# Reading an antibody interface on an Smr domain protein

The target is an Smr domain-containing protein from an unclassified Chloroflexota bacterium, and the sequence here may be just one domain of it. Its binding site is a largely helical surface with adjoining loops, mixing hydrophobic, polar and charged side chains.

Target sequence: MRRKQRSKTLPSVIRTGIYSSESAGLELDLHRLTIDEALPKVDQFLYDAYVSRVYSVRIVHGKGTGVLRSAVRGYLPQHHLVKSFRLAGREEGGVGVTIVKLVDK

The binder is an antibody Fv made of a VH and a VL chain, each numbered sequentially.

Starting design: VH: EVQLVESGGGLVQPGGSLRLSCAASGFTISDYKIHWVRQAPGKGLEWVASINIRFGITYYADSVKGRFTISADTSKNTAYLQMNSLRAEDTAVYYCARSEKNLRLDYWGQGTLVTVSS VL: DIQMTQSPSSLSASVGDRVTITCRASQSIVEFLAWYQQKPGKAPKLLIYSADTLQSGVPSRFSGSRSGTDFTLTISSLQPEDFATYYCQQSGGSKWTFGQGTKVEIK

Here is the predicted structure of the unmutated complex.
């Protein structure tokens, strides 16, 4: 396909085609988990990330039927350390991933 | 009027079990977290356990983990603390309290006394 | 686990005095700290939450402040009914913890 000149191979912020760096973040993979298994892990993962001073993390819930995605995203506003969250962009893993920003002070 | 009423305290031998109840009225417990906080005679407050009922998320103090289980029955608007393998150090008044997220414990019950003694 | 170091353990003061009680968290808890008052034989009563927000119905002589991981409860003019034990409590972590308590005795 077209080389992603502005979808970020490089300098990066704006709108290039490069992923925002995932190397500074932690990732939690929820595949194959039920909601009852997943939500406690999400909750603890956010605490662990905060303690590790990692304020941008990825939660991989998959696309599937959307049930796990909806459950995770319905829970996130209830966590006091969550500043904001969004679905990942195409170059960040797509709609099977939610990116979570934590309070940093 | 928001109320929490603990019950089920009493005298129990070491190694025994007891289940405490926290009956809530004036609010729906699944909209809040419910906590157990205990206070040994003449001592300070110690947080014991919490449950986010809507999402099924629980945490425990290290001193009780593996021995105590917090749960809830939303149809009875009641939370519970199942206490197993009780020790003399578990002797305390046990309070239940609610929180909205992680902000504050704004309403507390009157407490129920648990005495673990031979 | 986040430890809360509360000081002093006790104090004696006269009606009208300014009283200050401090708590230090062993790590960042953001603003997630509350202060409680407890009188003998009673359940604790919430005074301050989110470090500096006064609970509804609590007299304005009570105030809270934060500097980093250091938190302070101030009673600007001590009243006879303020004789009690005071606790800080952090809710920033997954497990909650209380400070050891400060007994305030009125002379």

All structures and effects here come from comparing computationally predicted interfaces, not from measurement. Each mutant is built on, and compared with, the best design so far, which we call the reference. Binder residues carry a VH or VL label.

## The VH loops and the neighbouring CDR-L3

Here's the takeaway for VH N102F: predicted binding deteriorates sharply. In the reference, VH Asn102 of CDR-H3 hydrogen bonds to target Tyr47 and His80 and rests against the histidine. Phenylalanine is bulkier and cannot make those bonds, and the mutant has no reliable docking arrangement. We can infer that this spot suits a compact polar side chain.

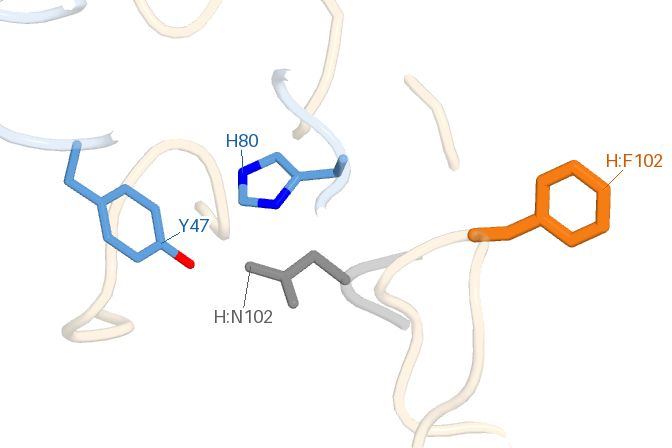
VH N102F laid onto the reference pose near target Tyr47 and His80, with the old side chain gray, the new one orange and target residues blue. Only one of the repeated predictions is pictured each time, with dashes for its possible hydrogen bonds; the discussion ignores those that don't recur across predictions.

With VH I57L and Y59V in place, predicted binding is far weaker than for the reference. In CDR-H2, VH Ile57 lies against target Leu39, Pro40, Asp43 and Tyr75, while VH Tyr59 touches Asp43 and hydrogen bonds to it. The mutant cannot be placed with confidence. Valine has no hydroxyl for the aspartate, and leucine branches differently from isoleucine, so either could be responsible.

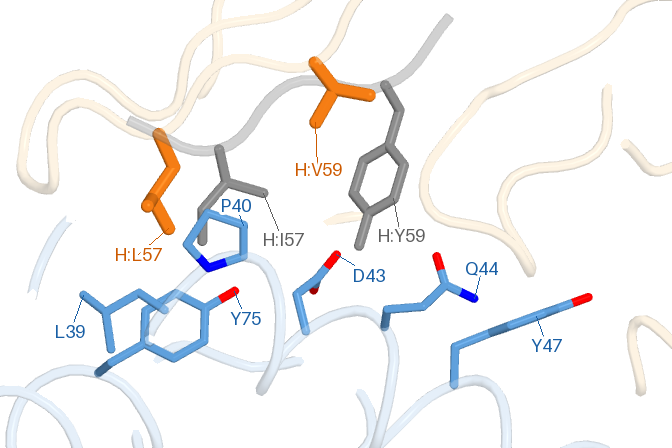
VH I57L and Y59V beside target Leu39, Pro40, Asp43 and Tyr75.

VH F55L renders the binder much less potent in the prediction. The ring of VH Phe55, also in CDR-H2, spans target Leu39, Tyr75 and Gln78, whereas leucine retains only Tyr75. Hydrophobicity alone appears insufficient: this patch probably needs the breadth of an aromatic ring.

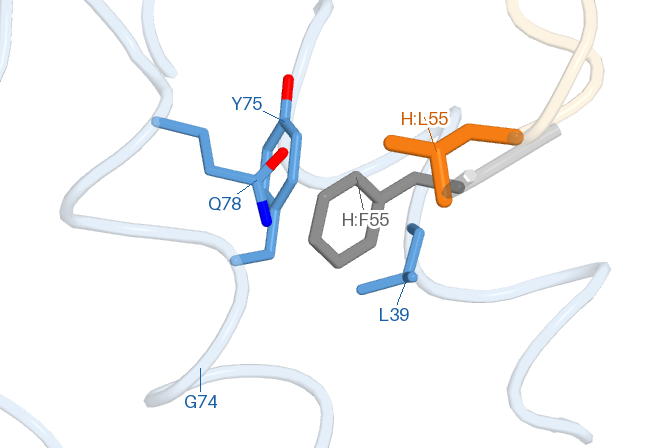
VH F55L among target Leu39, Gly74, Tyr75 and Gln78.

VH K101N together with VL S94L is predicted to strongly disfavor complex formation. VH Lys101 in CDR-H3 grazes target Pro77 and Gln78, and its replacement holds no lasting contact. VL Ser94 in CDR-L3 sits against target Tyr47, but leucine meets Val51 and Ser52 instead. The antibody docks differently, so these new contacts belong to another arrangement altogether.

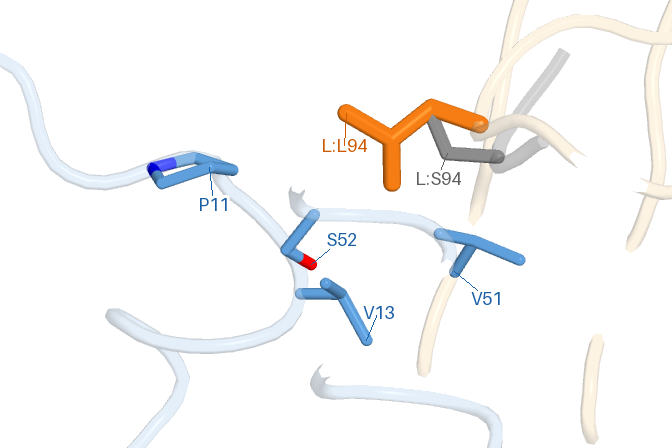
VL S94L near target Val51 and Ser52, with the reference laid onto the mutant's pose.

The mutant carrying VH K33N and Y59D is expected to be a far looser binder than the reference, and no dependable complex emerges. VH Lys33 in CDR-H1 has no regular target contact to lose. At VH position 59, a hydrogen bond donor to target Asp43 gives way to another negative charge. Repulsion is a plausible cause, although the pair does not isolate it.

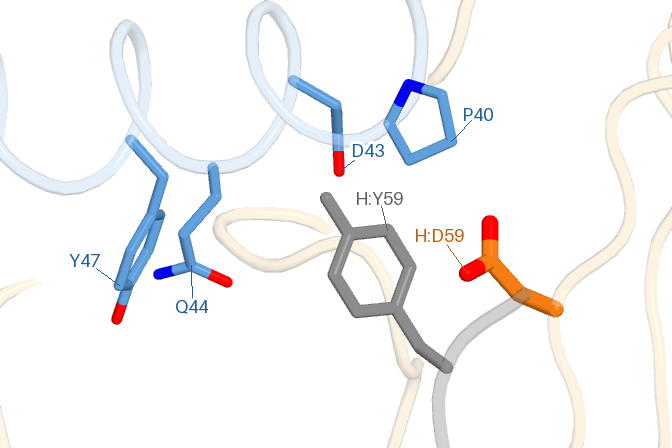
VH Y59D near target Pro40, Asp43, Gln44 and Tyr47.

## CDR-L3 and CDR-H2

Per the model, VL G92L with G93M probably leaves affinity about the same. VL Gly92 hydrogen bonds through its backbone to target His80. Leucine preserves that bond and adds packing against Tyr50 and Leu81. VL Gly93 only brushes target Tyr47, while methionine covers Tyr47, Tyr50 and Val51. The contacts do not explain why this extra packing brings no gain, and the reference keeps both glycines.

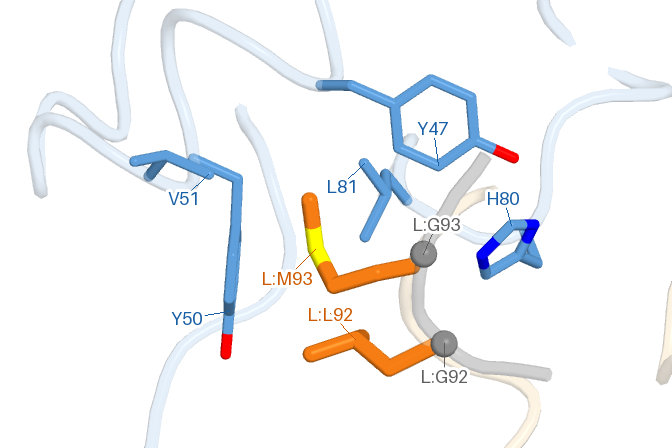
VL G92L and G93M beside target Tyr47, Tyr50, Val51, His80 and Leu81.

Here's the takeaway for VH I53V with I57V: predicted binding improves. Neither residue at VH position 53 stays in touch with the target. VH Val57 keeps target Leu39 and Tyr75 but gives up Pro40 and Asp43, and VH Asn52 gains a hydrogen bond to target Gln78. Trimming the side chains may let CDR-H2 settle more comfortably, though we cannot divide the credit. This mutant becomes the reference.

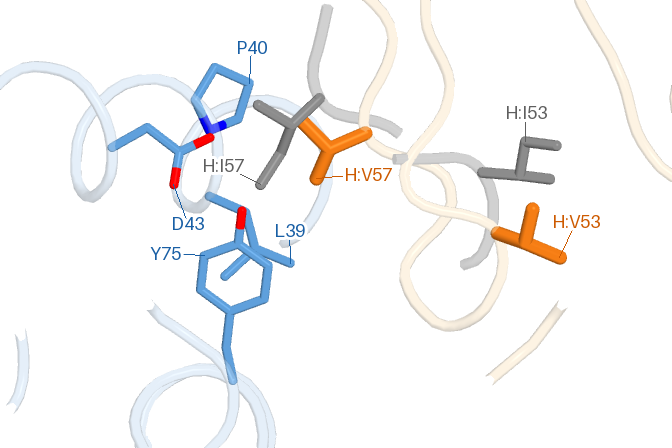
VH I57V and I53V, drawn with target Leu39, Pro40, Asp43 and Tyr75.

With VH Y59Q and VL S94G in place, modelled binding is much weaker than for the reference. VH Tyr59 still hydrogen bonds to target Asp43 in the reference, while VL Ser94 now just skims Gln44. The mutant has no trustworthy placement. Glutamine can donate a hydrogen bond but may lack tyrosine's reach and rigidity, and glycine may also loosen CDR-L3.

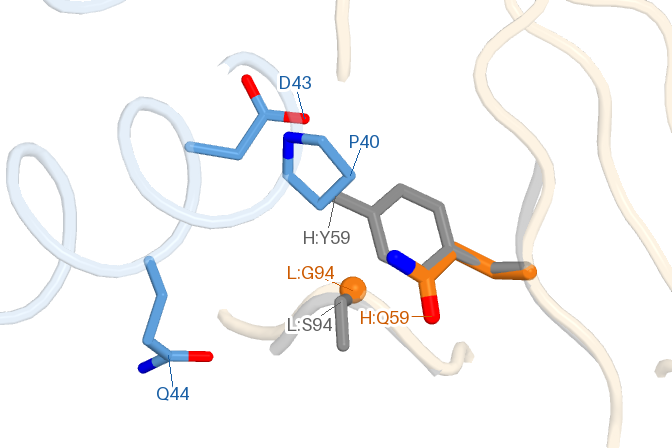
VH Y59Q and VL S94G laid onto the reference pose near target Pro40, Asp43 and Gln44.

## CDR-H3 and the VL loops

The pair VH K101S and VL E31I renders the binder far less potent, according to the prediction. In the current reference, VH Lys101 hydrogen bonds to the backbone of target Pro77 and lies along Gln78 and His80. VL Glu31 in CDR-L1 hydrogen bonds to target Tyr50. Serine is probably too short to stand in for lysine, isoleucine has no polar group, and the docking becomes uncertain.

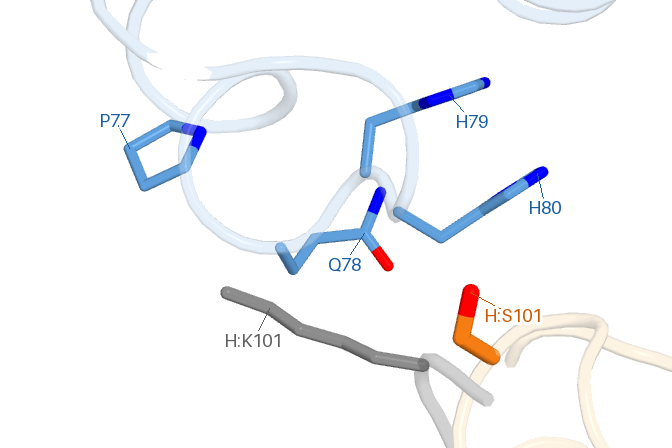
VH K101S laid onto the reference pose near target Pro77, Gln78 and His80.

VL G92K is predicted to disfavor complex formation heavily. VL Gly92 makes only glancing contact with target Tyr47 in this reference, yet with lysine no convincing complex forms. Size alone is an unlikely explanation, since leucine is tolerated here alongside VL G93M. The cost of burying a positive charge is a more plausible one.

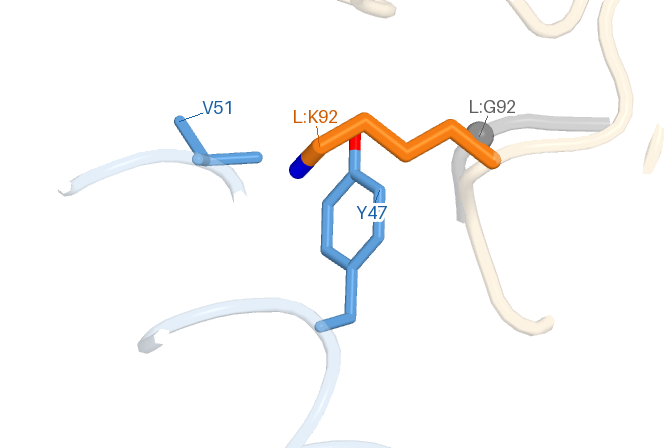
VL G92K laid onto the reference pose near target Tyr47 and Val51.

The mutant with VH K101P and VL E31L is expected to bind far more loosely than the reference, and its position on the target is unresolved. Again the side chains that hydrogen bond to target Pro77 and Tyr50 disappear together, and proline may also distort CDR-H3. We cannot tell which loss matters more.

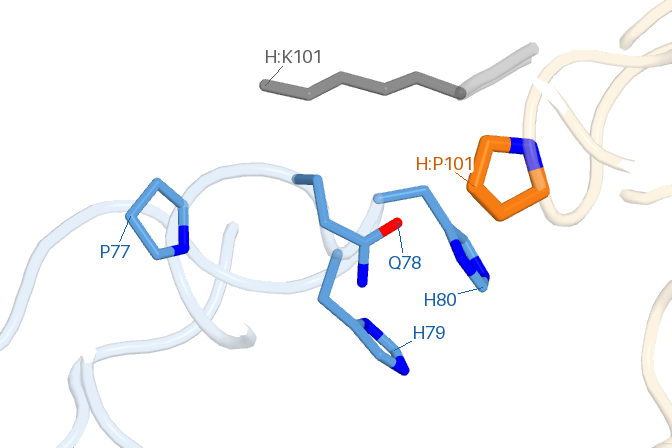
VH K101P laid onto the reference pose near target Pro77, Gln78 and His80.

Per the model, VL F32T with G92A probably lowers affinity a great deal. VL Phe32 in CDR-L1 nestles among target Tyr47, Tyr50, His80 and Leu81, and threonine maintains none of these contacts. VL Ala92 sits against target Tyr47, which glycine only grazes. Loss of the ring is the likelier cause, though neither substitution is tested alone.

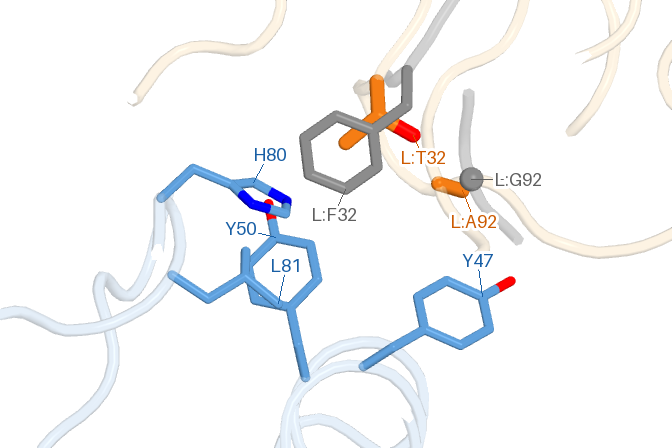
VL F32T and G92A among target Tyr47, Tyr50, His80 and Leu81.

Here's the takeaway for VL S28L with S94N: computed binding improves. VL position 28, in CDR-L1, keeps its backbone hydrogen bond to target Tyr47, a bond that needs no particular side chain. VL Asn94 rests against target Asp43, whereas serine only skims Gln44, and VL Gln27 gains a hydrogen bond to Tyr47. The VL loops seem better seated, through either substitution or both. Both pass into the new reference.

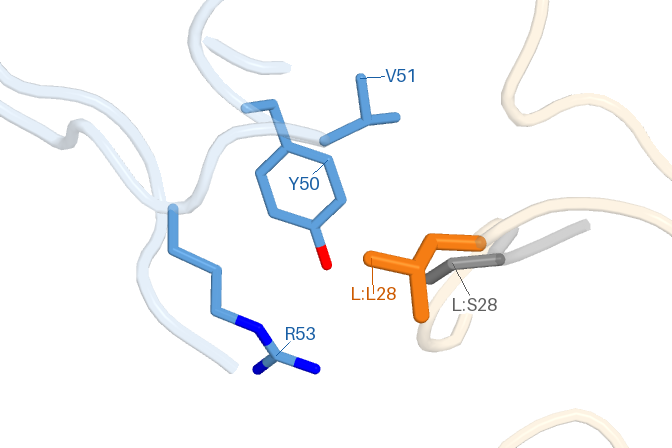
VL S28L near target Tyr50, Val51 and Arg53, with the preceding reference laid onto the mutant's pose.

## CDR-H2 and the surrounding loops

With VH R54N and VL G92R in place, predicted binding is far weaker than for the reference. VH Arg54 lightly touches target Gln78, and asparagine brushes Lys83 instead. VL Arg92 keeps the backbone bond to target His80 that glycine makes in this reference. It adds a salt bridge to Asp43, along with packing and hydrogen bonds to Tyr47. However, the antibody has shifted, and attractive local contacts evidently need not make a better complex.

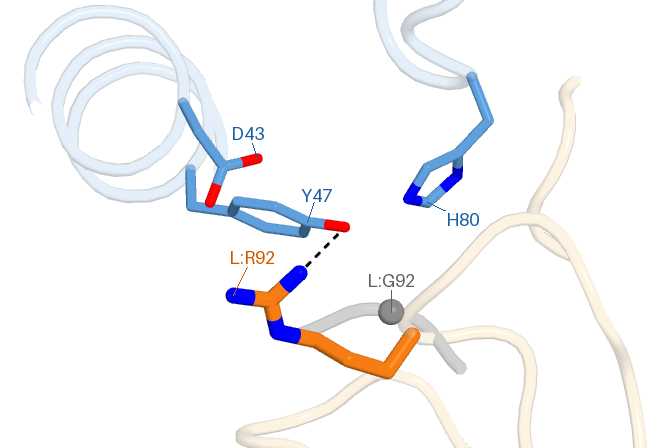
VL G92R beside target Asp43, Tyr47 and His80.

VH F55K combined with VL L28S renders the binder much less potent in the model, with no credible docking. VH Phe55 covers target Leu39, Gly74, Tyr75 and Gln78, a largely nonpolar patch that should suit lysine poorly. VL Leu28 bonds to target Tyr47 through its backbone, as serine does in earlier designs. Suspicion therefore falls mainly on the lost ring, in keeping with VH F55L.

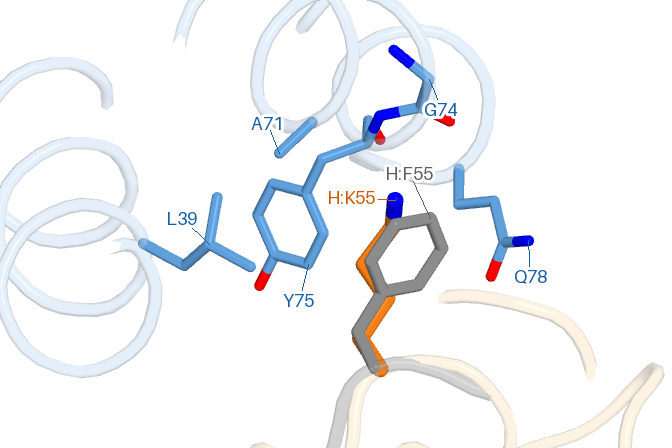
VH F55K laid onto the reference pose near target Leu39, Gly74, Tyr75 and Gln78.

VH N52Q with K101E is predicted to work strongly against complex formation. In the reference, VH Asn52 just touches target Tyr75 and Gln78, and VH Lys101 bonds to the Pro77 backbone and lies against Gln78. The mutant docks differently. VH Gln52 bonds to the backbone of target Ser70 and touches Gly74. VH Glu101 meets target Arg69, hydrogen bonds to Ser70 and forms a salt bridge with Arg73. Glutamate cannot donate a bond to a backbone carbonyl, so the charge reversal may help pull the loop away.

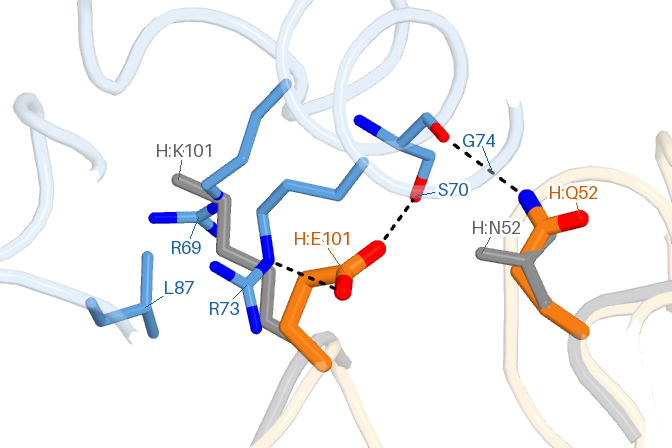
VH K101E and N52Q near target Arg69, Ser70, Arg73 and Gly74, with the reference laid onto the mutant's pose.

## CDR-L1 and the target's C-terminus

The VL E31D mutant is expected to bind more tightly than the reference. By this stage VL Glu31 forms a salt bridge with target Lys105. Aspartate retains it and also packs against the lysine. Being shorter and less flexible, it may hold the same charge pair more snugly. This substitution acts alone, so it earns the credit, and the mutant becomes the reference.

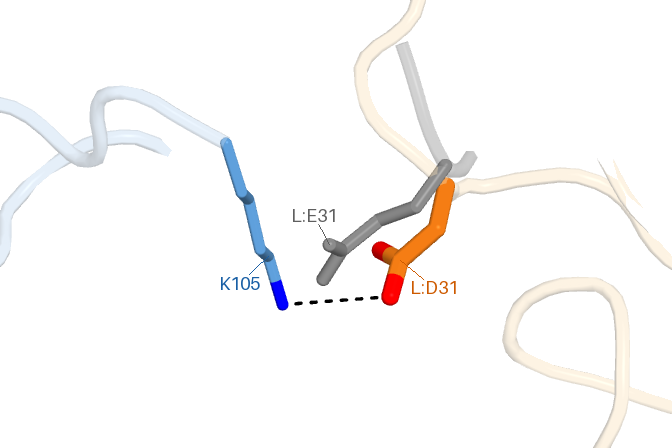
VL E31D beside target Lys105.

Per the model, VH R54S with VL D31Q probably lowers affinity steeply. Arginine and serine at VH position 54 both merely graze target Gln78. Neutral VL Gln31, however, loses the salt bridge and packing with target Lys105. VL Leu28 also lets go of target Tyr47 and Val51, and VL Val30 of Val103, although VL Phe32 gains Leu81. The acidic residue plausibly steadies much of CDR-L1, but a contribution from VH R54S remains possible.

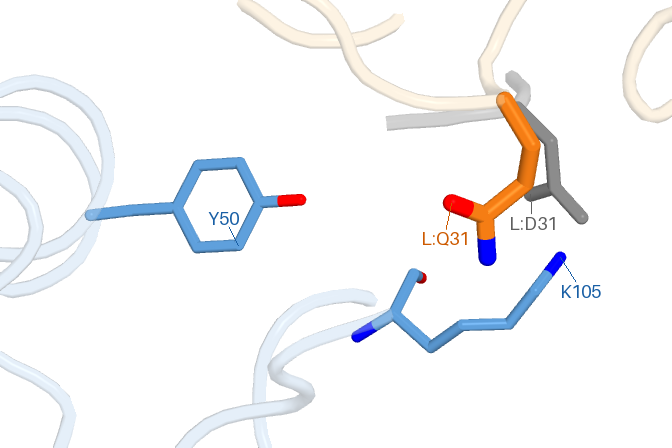
VL D31Q near target Tyr50 and Lys105.

## What the target wants from a binder

The best design overall carries VH I53V and I57V with VL S28L, E31D and S94N. It is predicted to bind far better than the starting design, and its interface is modelled with confidence.

Final design: VH: EVQLVESGGGLVQPGGSLRLSCAASGFTISDYKIHWVRQAPGKGLEWVASINVRFGVTYYADSVKGRFTISADTSKNTAYLQMNSLRAEDTAVYYCARSEKNLRLDYWGQGTLVTVSS VL: DIQMTQSPSSLSASVGDRVTITCRASQLIVDFLAWYQQKPGKAPKLLIYSADTLQSGVPSRFSGSRSGTDFTLTISSLQPEDFATYYCQQSGGNKWTFGQGTKVEIK

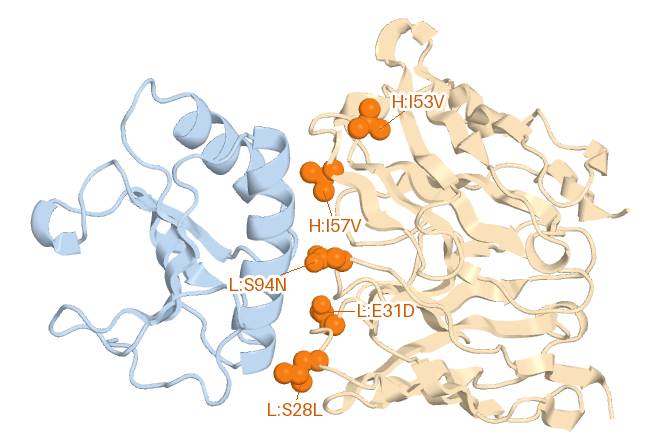
The whole final complex, with the target pale blue, the binder pale orange and side chains that differ from the start shown as orange spheres.

On the VH side, the predictions favor an aromatic ring at position 55 and a compact valine at 57, both against target Leu39 and Tyr75. They favor a compact polar residue at VH 102 for target His80. VH Tyr59 donates a hydrogen bond to target Asp43, and VH Lys101 reaches the Pro77 backbone. Every mutant replacing either of these fares badly, though always with a second substitution present.

On the VL side, they favor a short acidic residue at position 31 for target Lys105, with VL Phe32 and the VL Gly92 backbone against His80. Target Tyr47 is held by VL Gln27, the VL Leu28 backbone and the framework residue VL Ile2. Hydrophobic VL Leu28 and Val30 cover target Tyr50 and nearby valines, while polar VL Asn94 sits against Asp43.

The predictions argue against removing the aromatic rings, putting a bulky nonpolar group at VH 102, placing a positive charge at VL 92 or neutralizing VL 31. They also give little reason to chase extra contacts, especially those that come with a changed docking arrangement. The favored changes are modest ones that keep the main anchors in place.